# Fitting a minibinder to a Bacteroidota plasmid stabilization protein

The site on this plasmid stabilization protein from Bacteroidota poses a mixed chemical problem. A strand offers backbone hydrogen bonds, while the neighboring helices present aromatic and aliphatic side chains among charged ones. A binder has to cover the nonpolar surface and still accommodate polar groups that would otherwise be surrounded by water.

The structures are computational models, and the binding outcomes are predicted from them, not measured.

Target sequence: MSFQIRFEQGSLLDFQEGMKYYDSISNELAERFHADFWDTIDKIKSNPLHYQKRYRNIRIVFTENFPFGVHYFIENEMIYVLRVLHTKRFFKT

Starting minibinder, 72 residues: NPNGSSFSEEQFRRFMEYTPLMQKAARRSPELVRRPKEDLDRVATSVLTSGEIDRVLDEIERELERVIRELQ

Co-folded model of the target and the binder:
């Protein structure tokens, strides 16, 4: 039995904000951020229960090459991606 | 938004694949991406059904086809 994945609006807005930031530096950097995000999503999909809960029922997996965390929770064999937050922003707030 | 739209993986991938193209086009001229950006903003801020999301994605794709031609 495999988990299905859904993305909430907050994650779309967060991704767009990250892409805008890195694209202001260079198109190549934005492309690498984009790829790093999807590599992280693939890790979550491969083993969604592997990652420990960090707060409430929310789990966080960090992108390998960029300082972002993908925040998600699991309900009824569904993965819900809530946010894609810069690690500095997450820990400071 | 707890009542905001959610996207399937396929819907989200479609939005995400267009993002770098939109940013490239915006550097040439913001007018090239005005309409697809407005459509993306609508998805990001409105509560939409899955069918409505698909229709907006289809419109963004058509709009970006025009952008691709302008970039060539």
């Amino acid at each position: 039995m495999s988990f299905q994945i859904r993305f909430e609006q907050g994650s779309l807005l967060d991704f767009q904000e990250g892409m805008k930031y890195y694209d202001s530096i260079s198109n190549e950097l934005a492309e690498r951020f984009h790829a790093d995000f999807w590599d992280t999503i693939d890790k979550i999909k491969s083993n969604p229960l592997h990652y420990q809960k960090r707060y409430r029922n929310i789990r966080i997996v960090f992108t390998e090459n960029f300082p972002f965390g993908v925040h998600y929770f699991i309900e009824n064999e569904m993965i819900y991606v809530l946010r894609v937050l810069h690690t500095k922003r997450f820990f400071k707030t | 938004n707890p009542n905001g739209s959610s996207f399937s993986e396929e819907q989200f991938r479609r939005f995400m694949e267009y993002t770098p193209l939109m940013q490239k086009a915006a550097r040439r001229s913001p007018e090239l991406v005005r309409r697809p950006k407005e459509d993306l903003d609508r998805v990001a801020t409105s509560v939409l059904t899955s069918g409505e999301i698909d229709r907006v994605l289809d419109e963004i794709e058509r709009e970006l086809e025009r952008v691709i031609r302008e970039l060539q």

In the starting design, binder loop residues Ser5 to Phe7 run along target Arg6 to Gln9. The binder's first helix lies across the target's helices, and its second helix reaches target Gln9 and Leu13. Each mutant is made from the running best and compared with it.

## Gly4Lys + Val43Asn

Binder Gly4, in the opening loop, grazes target Gln9, and Val43, in the second helix, hydrogen-bonds to the same residue through its backbone. The double mutant scores below the starting design and is dropped. Lys4 only brushes target Glu8, and Asn43 loses the hydrogen bond. That loss may contribute, but the two edits cannot be judged separately.

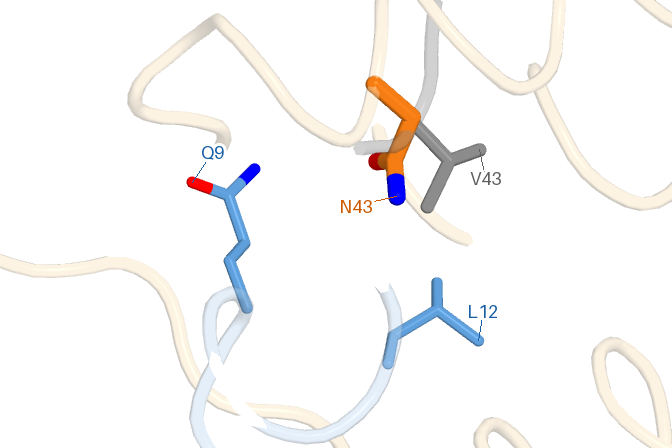
Val43Asn beside target Gln9 and Leu12, with the old side chain gray, the new one orange and target residues blue. These views use one predicted model apiece and draw its polar contacts as dashes; the description keeps to bonds found in a majority of the models.

## Met16Gly

Binder Met16, in the first helix, rests against target Phe15, Phe37 and Trp38 and makes a backbone hydrogen bond to His34. The glycine mutant outperforms the start in silico and becomes the running best. Gly16 has only faint contact with target Phe15 and Met19, but binder Glu9, Phe12 and Phe15 gain packing against target Trp38, Phe15 and Gln16, respectively. Glycine usually costs helix stability, yet removing bulk here may let the helix settle more closely.

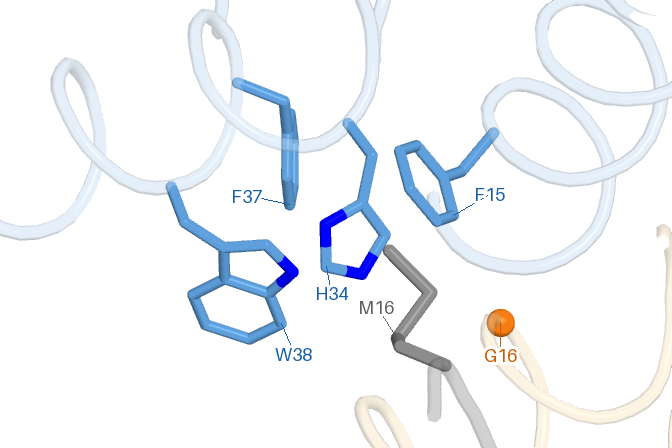
Met16Gly with target Phe15, His34, Phe37 and Trp38.

## Arg13Lys

Binder Arg13, in the first helix, lies against target Trp38. Lysine gives a poorer predicted binder. It still meets Trp38, although binder Pro20 loses contact with target Met19. Since the charge is unchanged, arginine's flat guanidinium group may suit the indole ring better than an amine does.

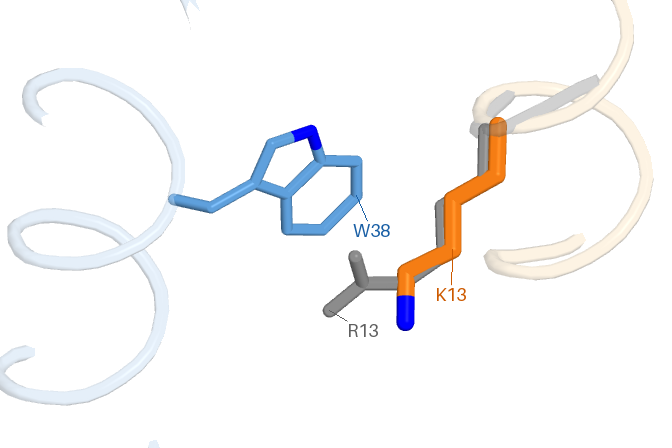
Arg13Lys beside target Trp38.

## Phe12Tyr

Binder Phe12, in the first helix, sits among target Phe7, Ser11, Leu12, Phe15, Phe37 and Trp38. Adding a hydroxyl is strongly disfavored by the calculation. Tyr12 keeps these neighbors and hydrogen-bonds to the backbone of Ser11, while binder Thr19 and Gln23 lose contact with target Lys20. The new bond probably fails to repay the cost of fitting a polar group into a largely nonpolar pocket.

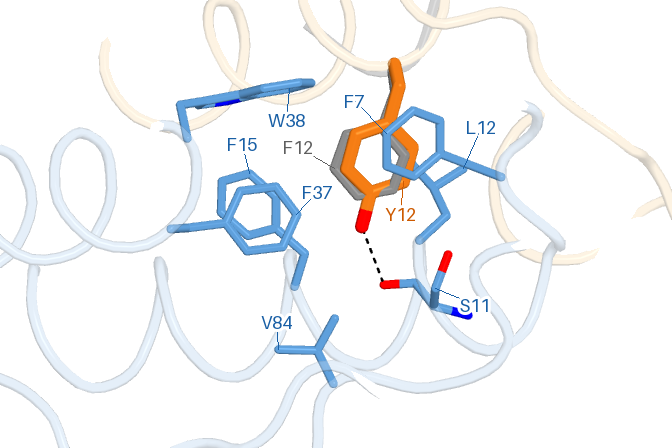
Phe12Tyr among target Phe7, Ser11, Leu12, Phe15, Phe37 and Trp38.

## Phe12Tyr + Leu40Phe

The same pocket edit is paired with a change at binder Leu40, a second-helix residue that skims target Gln16. This mutant scores far below the running best. Phe40 reaches target Leu12 and Gln16, and Tyr12 again bonds to the backbone of target Ser11. Given its effect alone, tyrosine is the likely liability, and the added packing does not rescue it.

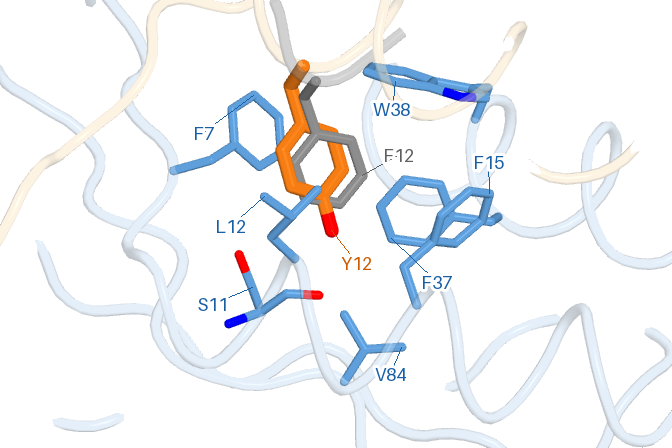
Phe12Tyr in the double mutant, with target Phe7, Ser11, Leu12, Phe15, Phe37 and Trp38.

## Arg13Met

Methionine replaces the binder arginine that leans on target Trp38. The mutant underperforms by a wide margin in silico. The model cannot place it reliably, so no contacts are available to explain the result.

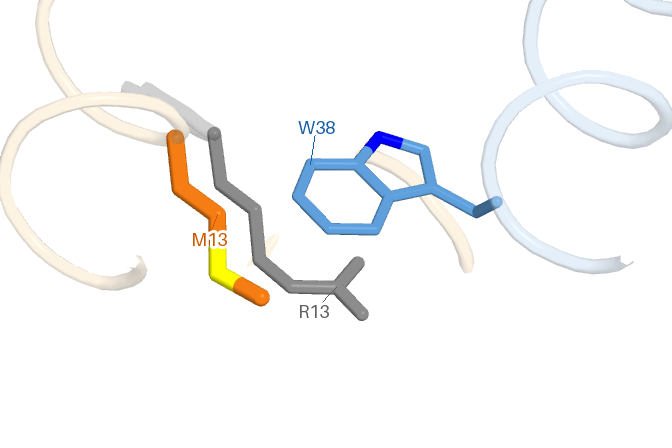
Arg13Met with target Trp38.

## Arg13Glu

This edit reverses the charge of binder Arg13, next to target Trp38. The calculation disfavors it. Glu13 maintains the Trp38 contact, as lysine does, which suggests that touching the ring is not enough to stand in for arginine.

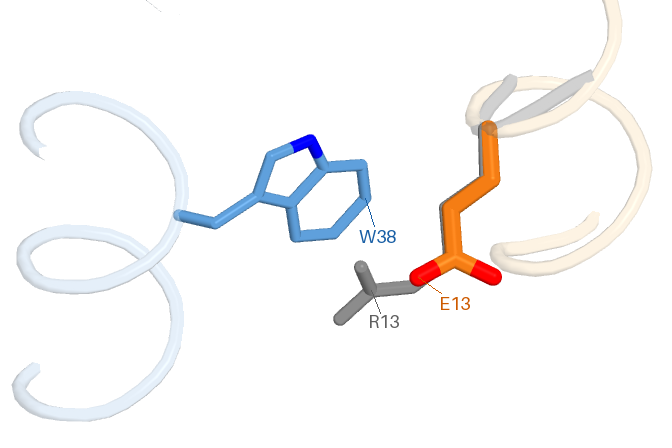
Arg13Glu next to target Trp38.

## Gly16Trp

Binder Gly16, only lightly in contact with target Phe15 and Met19, receives the largest side chain. The result is a much poorer predicted binder. Trp16 meets target Leu12, Phe15, Gln16 and Met19, but binder Phe15, Thr19 and Pro20 lose packing of their own. As with methionine, bulk here appears to keep neighboring residues from seating well.

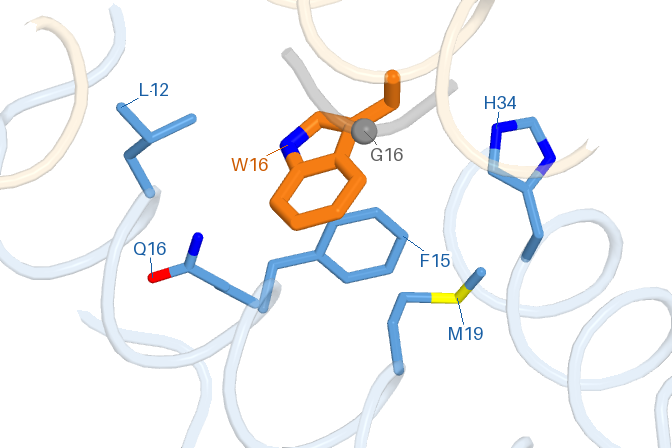
Gly16Trp with target Leu12, Phe15, Gln16, Met19 and His34.

## Thr49Ser

Binder Thr49 lies in a loop and has no lasting contact with the target. The mutant scores about level with the running best, and threonine stays. Serine likewise finds no partner, so the missing methyl group probably matters little.

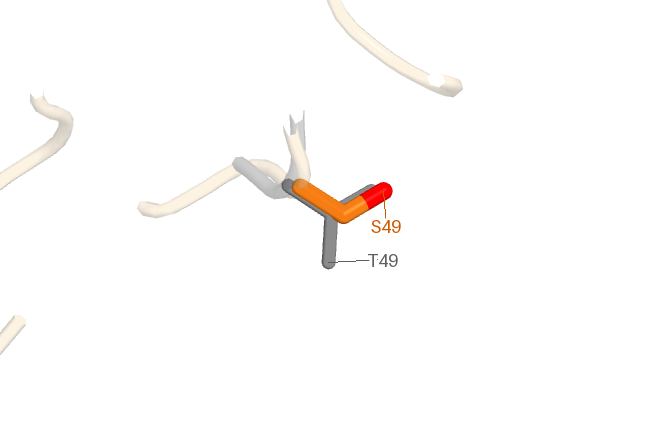
Thr49Ser, with no target residue near enough to be drawn.

## Gln23Leu

Binder Gln23, farther along the first helix, touches target Lys20 and hydrogen-bonds to Asp23. Leucine is favored by the calculation and joins Gly16 in the running best. It gives up the hydrogen bond and nestles against target Met19, Lys20 and Asp23. Elsewhere, binder Glu9 regains packing with target Ile5 and Lys45, and binder Arg13 forms a salt bridge with target Asp42. Covering methionine and the hydrocarbon stem of lysine may be worth more than a hydrogen bond that competes with water.

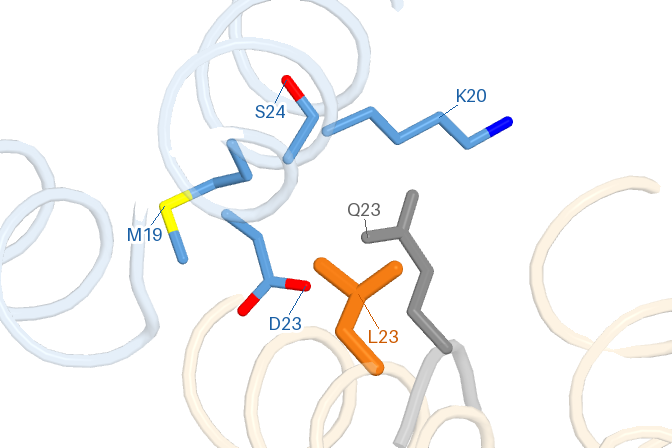
Gln23Leu with target Met19, Lys20, Asp23 and Ser24.

## Ser5Tyr + Glu9Gln

Binder Ser5 makes backbone hydrogen bonds with target Gln9. Binder Glu9, in the first helix, contacts target Ile5, Phe7 and Trp38 and forms a salt bridge with Lys45. Together the edits underperform heavily in silico. Tyr5 retains only the backbone-to-backbone bond, the new glutamine trades the salt bridge for a hydrogen bond, and binder Arg13 loses its bridge to target Asp42. Lost charge pairing is a plausible cause, though neither edit is tested alone.

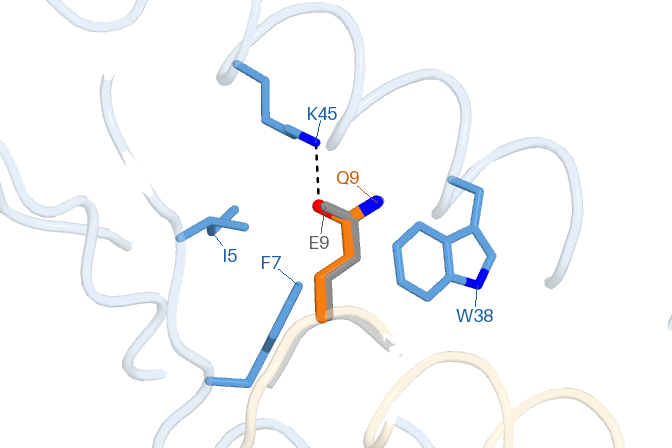
Glu9Gln with target Ile5, Phe7, Trp38 and Lys45.

## Arg13Trp

In the running best, binder Arg13 touches target Trp38 and pairs with Asp42, close to the like charge of Lys45. Tryptophan scores far below it. No dependable bound arrangement emerges, leaving the structural cause open, although a neutral ring could not preserve the salt bridge.

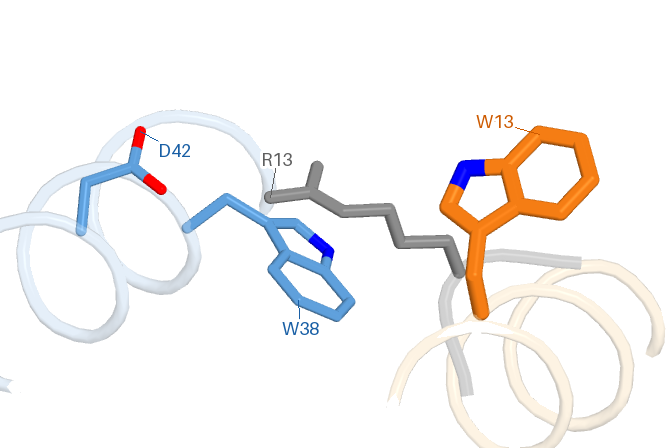
Arg13Trp beside target Trp38 and Asp42.

## Ser6Ile + Pro20Leu

Binder Ser6, in the loop, hydrogen-bonds to target Arg6, while binder Pro20, in the first helix, touches target Met19. The double mutant is a better predicted binder, and both edits are carried forward. Ile6 exchanges hydrogen bonds for packing against target Arg6 and Glu8. Leu20 keeps the Met19 contact and extends to target Ala30, Glu31 and His34. Broader packing and the removal of proline from a helix could both help, but each edit's share is unknown.

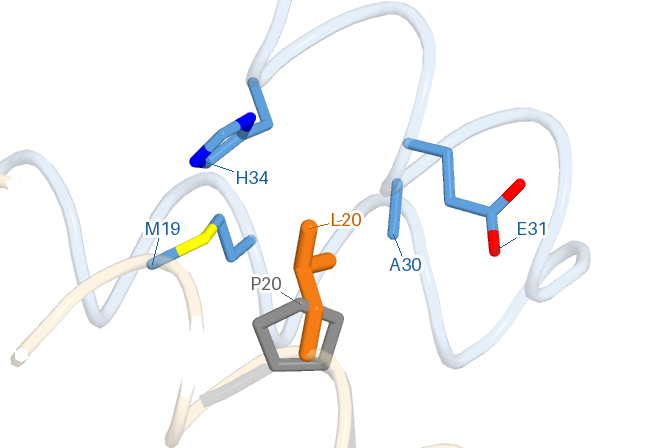
Pro20Leu with target Met19, Ala30, Glu31 and His34.

## Phe15Val

Binder Phe15, in the first helix, lies against target Leu12 and Gln16. The calculation has no clear preference, so phenylalanine remains. Val15 reaches the same partners, suggesting that the full ring is dispensable. Binder Thr19 gains a hydrogen bond to target Gln16, while binder Arg13 and Arg27 lose polar links to target Asp42 and Asn27, respectively.

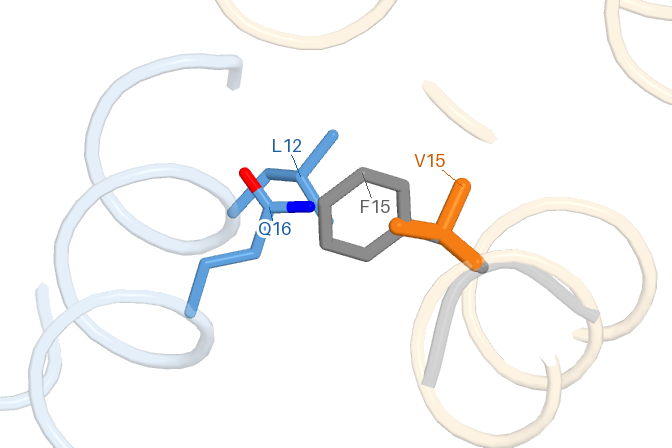
Phe15Val beside target Leu12 and Gln16.

## Gly4Ala

Binder Gly4, in glancing contact with target Gln9, gains a methyl group. Predicted binding is essentially unchanged, and the edit is not kept. Ala4 is just as loosely engaged, consistent with a position at the fringe of the interface.

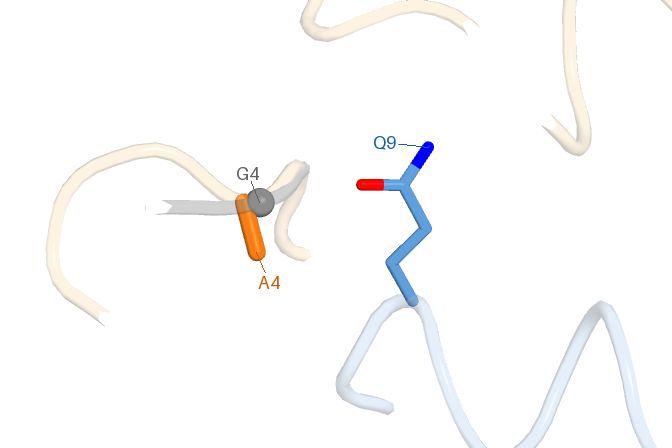
Gly4Ala near target Gln9.

## Glu17Thr

Binder Glu17, in the first helix, just reaches target His34. The threonine mutant performs about equally in silico and is not adopted. Thr17 also only brushes His34, which may explain the indifference, although binder Ala44 loses its contact with target Leu13.

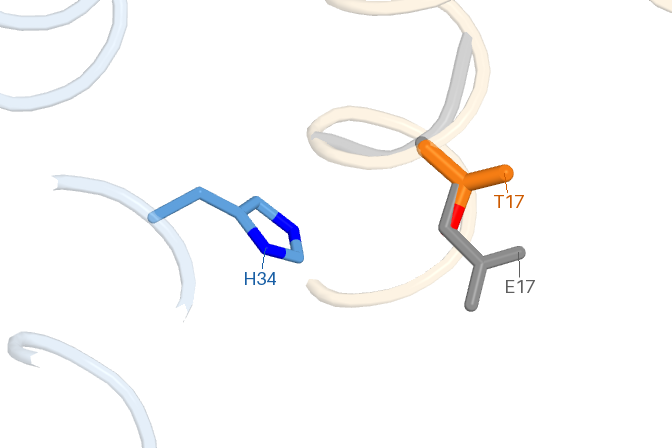
Glu17Thr near target His34.

## Ser6Ile + Met16Gly + Pro20Leu + Gln23Leu

The overall best design carries these four edits. It scores far above the start, and its interface is modelled with confidence.

Final sequence: NPNGSIFSEEQFRRFGEYTLLMLKAARRSPELVRRPKEDLDRVATSVLTSGEIDRVLDEIERELERVIRELQ

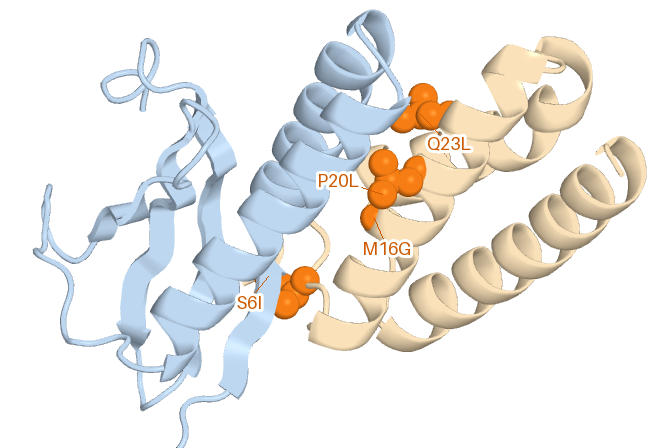
The final complex, with the target pale blue, the binder pale orange and side chains that differ from the start as orange spheres.

## What this target wants from a binder

The predictions favor a loop that pairs with the target's backbone, followed by a closely seated helix. Binder Ser5 and Phe7 supply the backbone bonds to target Gln9 and Phe7. Binder Phe12 fills the aromatic pocket, where an added hydroxyl is heavily penalized. At binder position 16, glycine is preferred to methionine or tryptophan, even though both larger residues make more contact themselves.

Farther along the binder helix, the calculations favor leucine at position 23, over target Met19 and Lys20. Binder Leu20 and Ile6 also supply nonpolar packing, but are supported only as a pair.

Charged binder residues border this core. Arg13, against target Trp38 and Asp42, outscores lysine, glutamate, methionine and tryptophan. Glu9 appears worth keeping opposite target Lys45, though that evidence comes from a double mutant. In the final model, binder Lys24, Arg27 and Asp41 also pair with target Glu31, Asp23 and Lys20, but their contributions are untested.

Binder positions 4, 15, 17 and 49 tolerate the single edits tried. The predictions argue most clearly against tyrosine at 12, bulk at 16 and the loss of arginine at 13.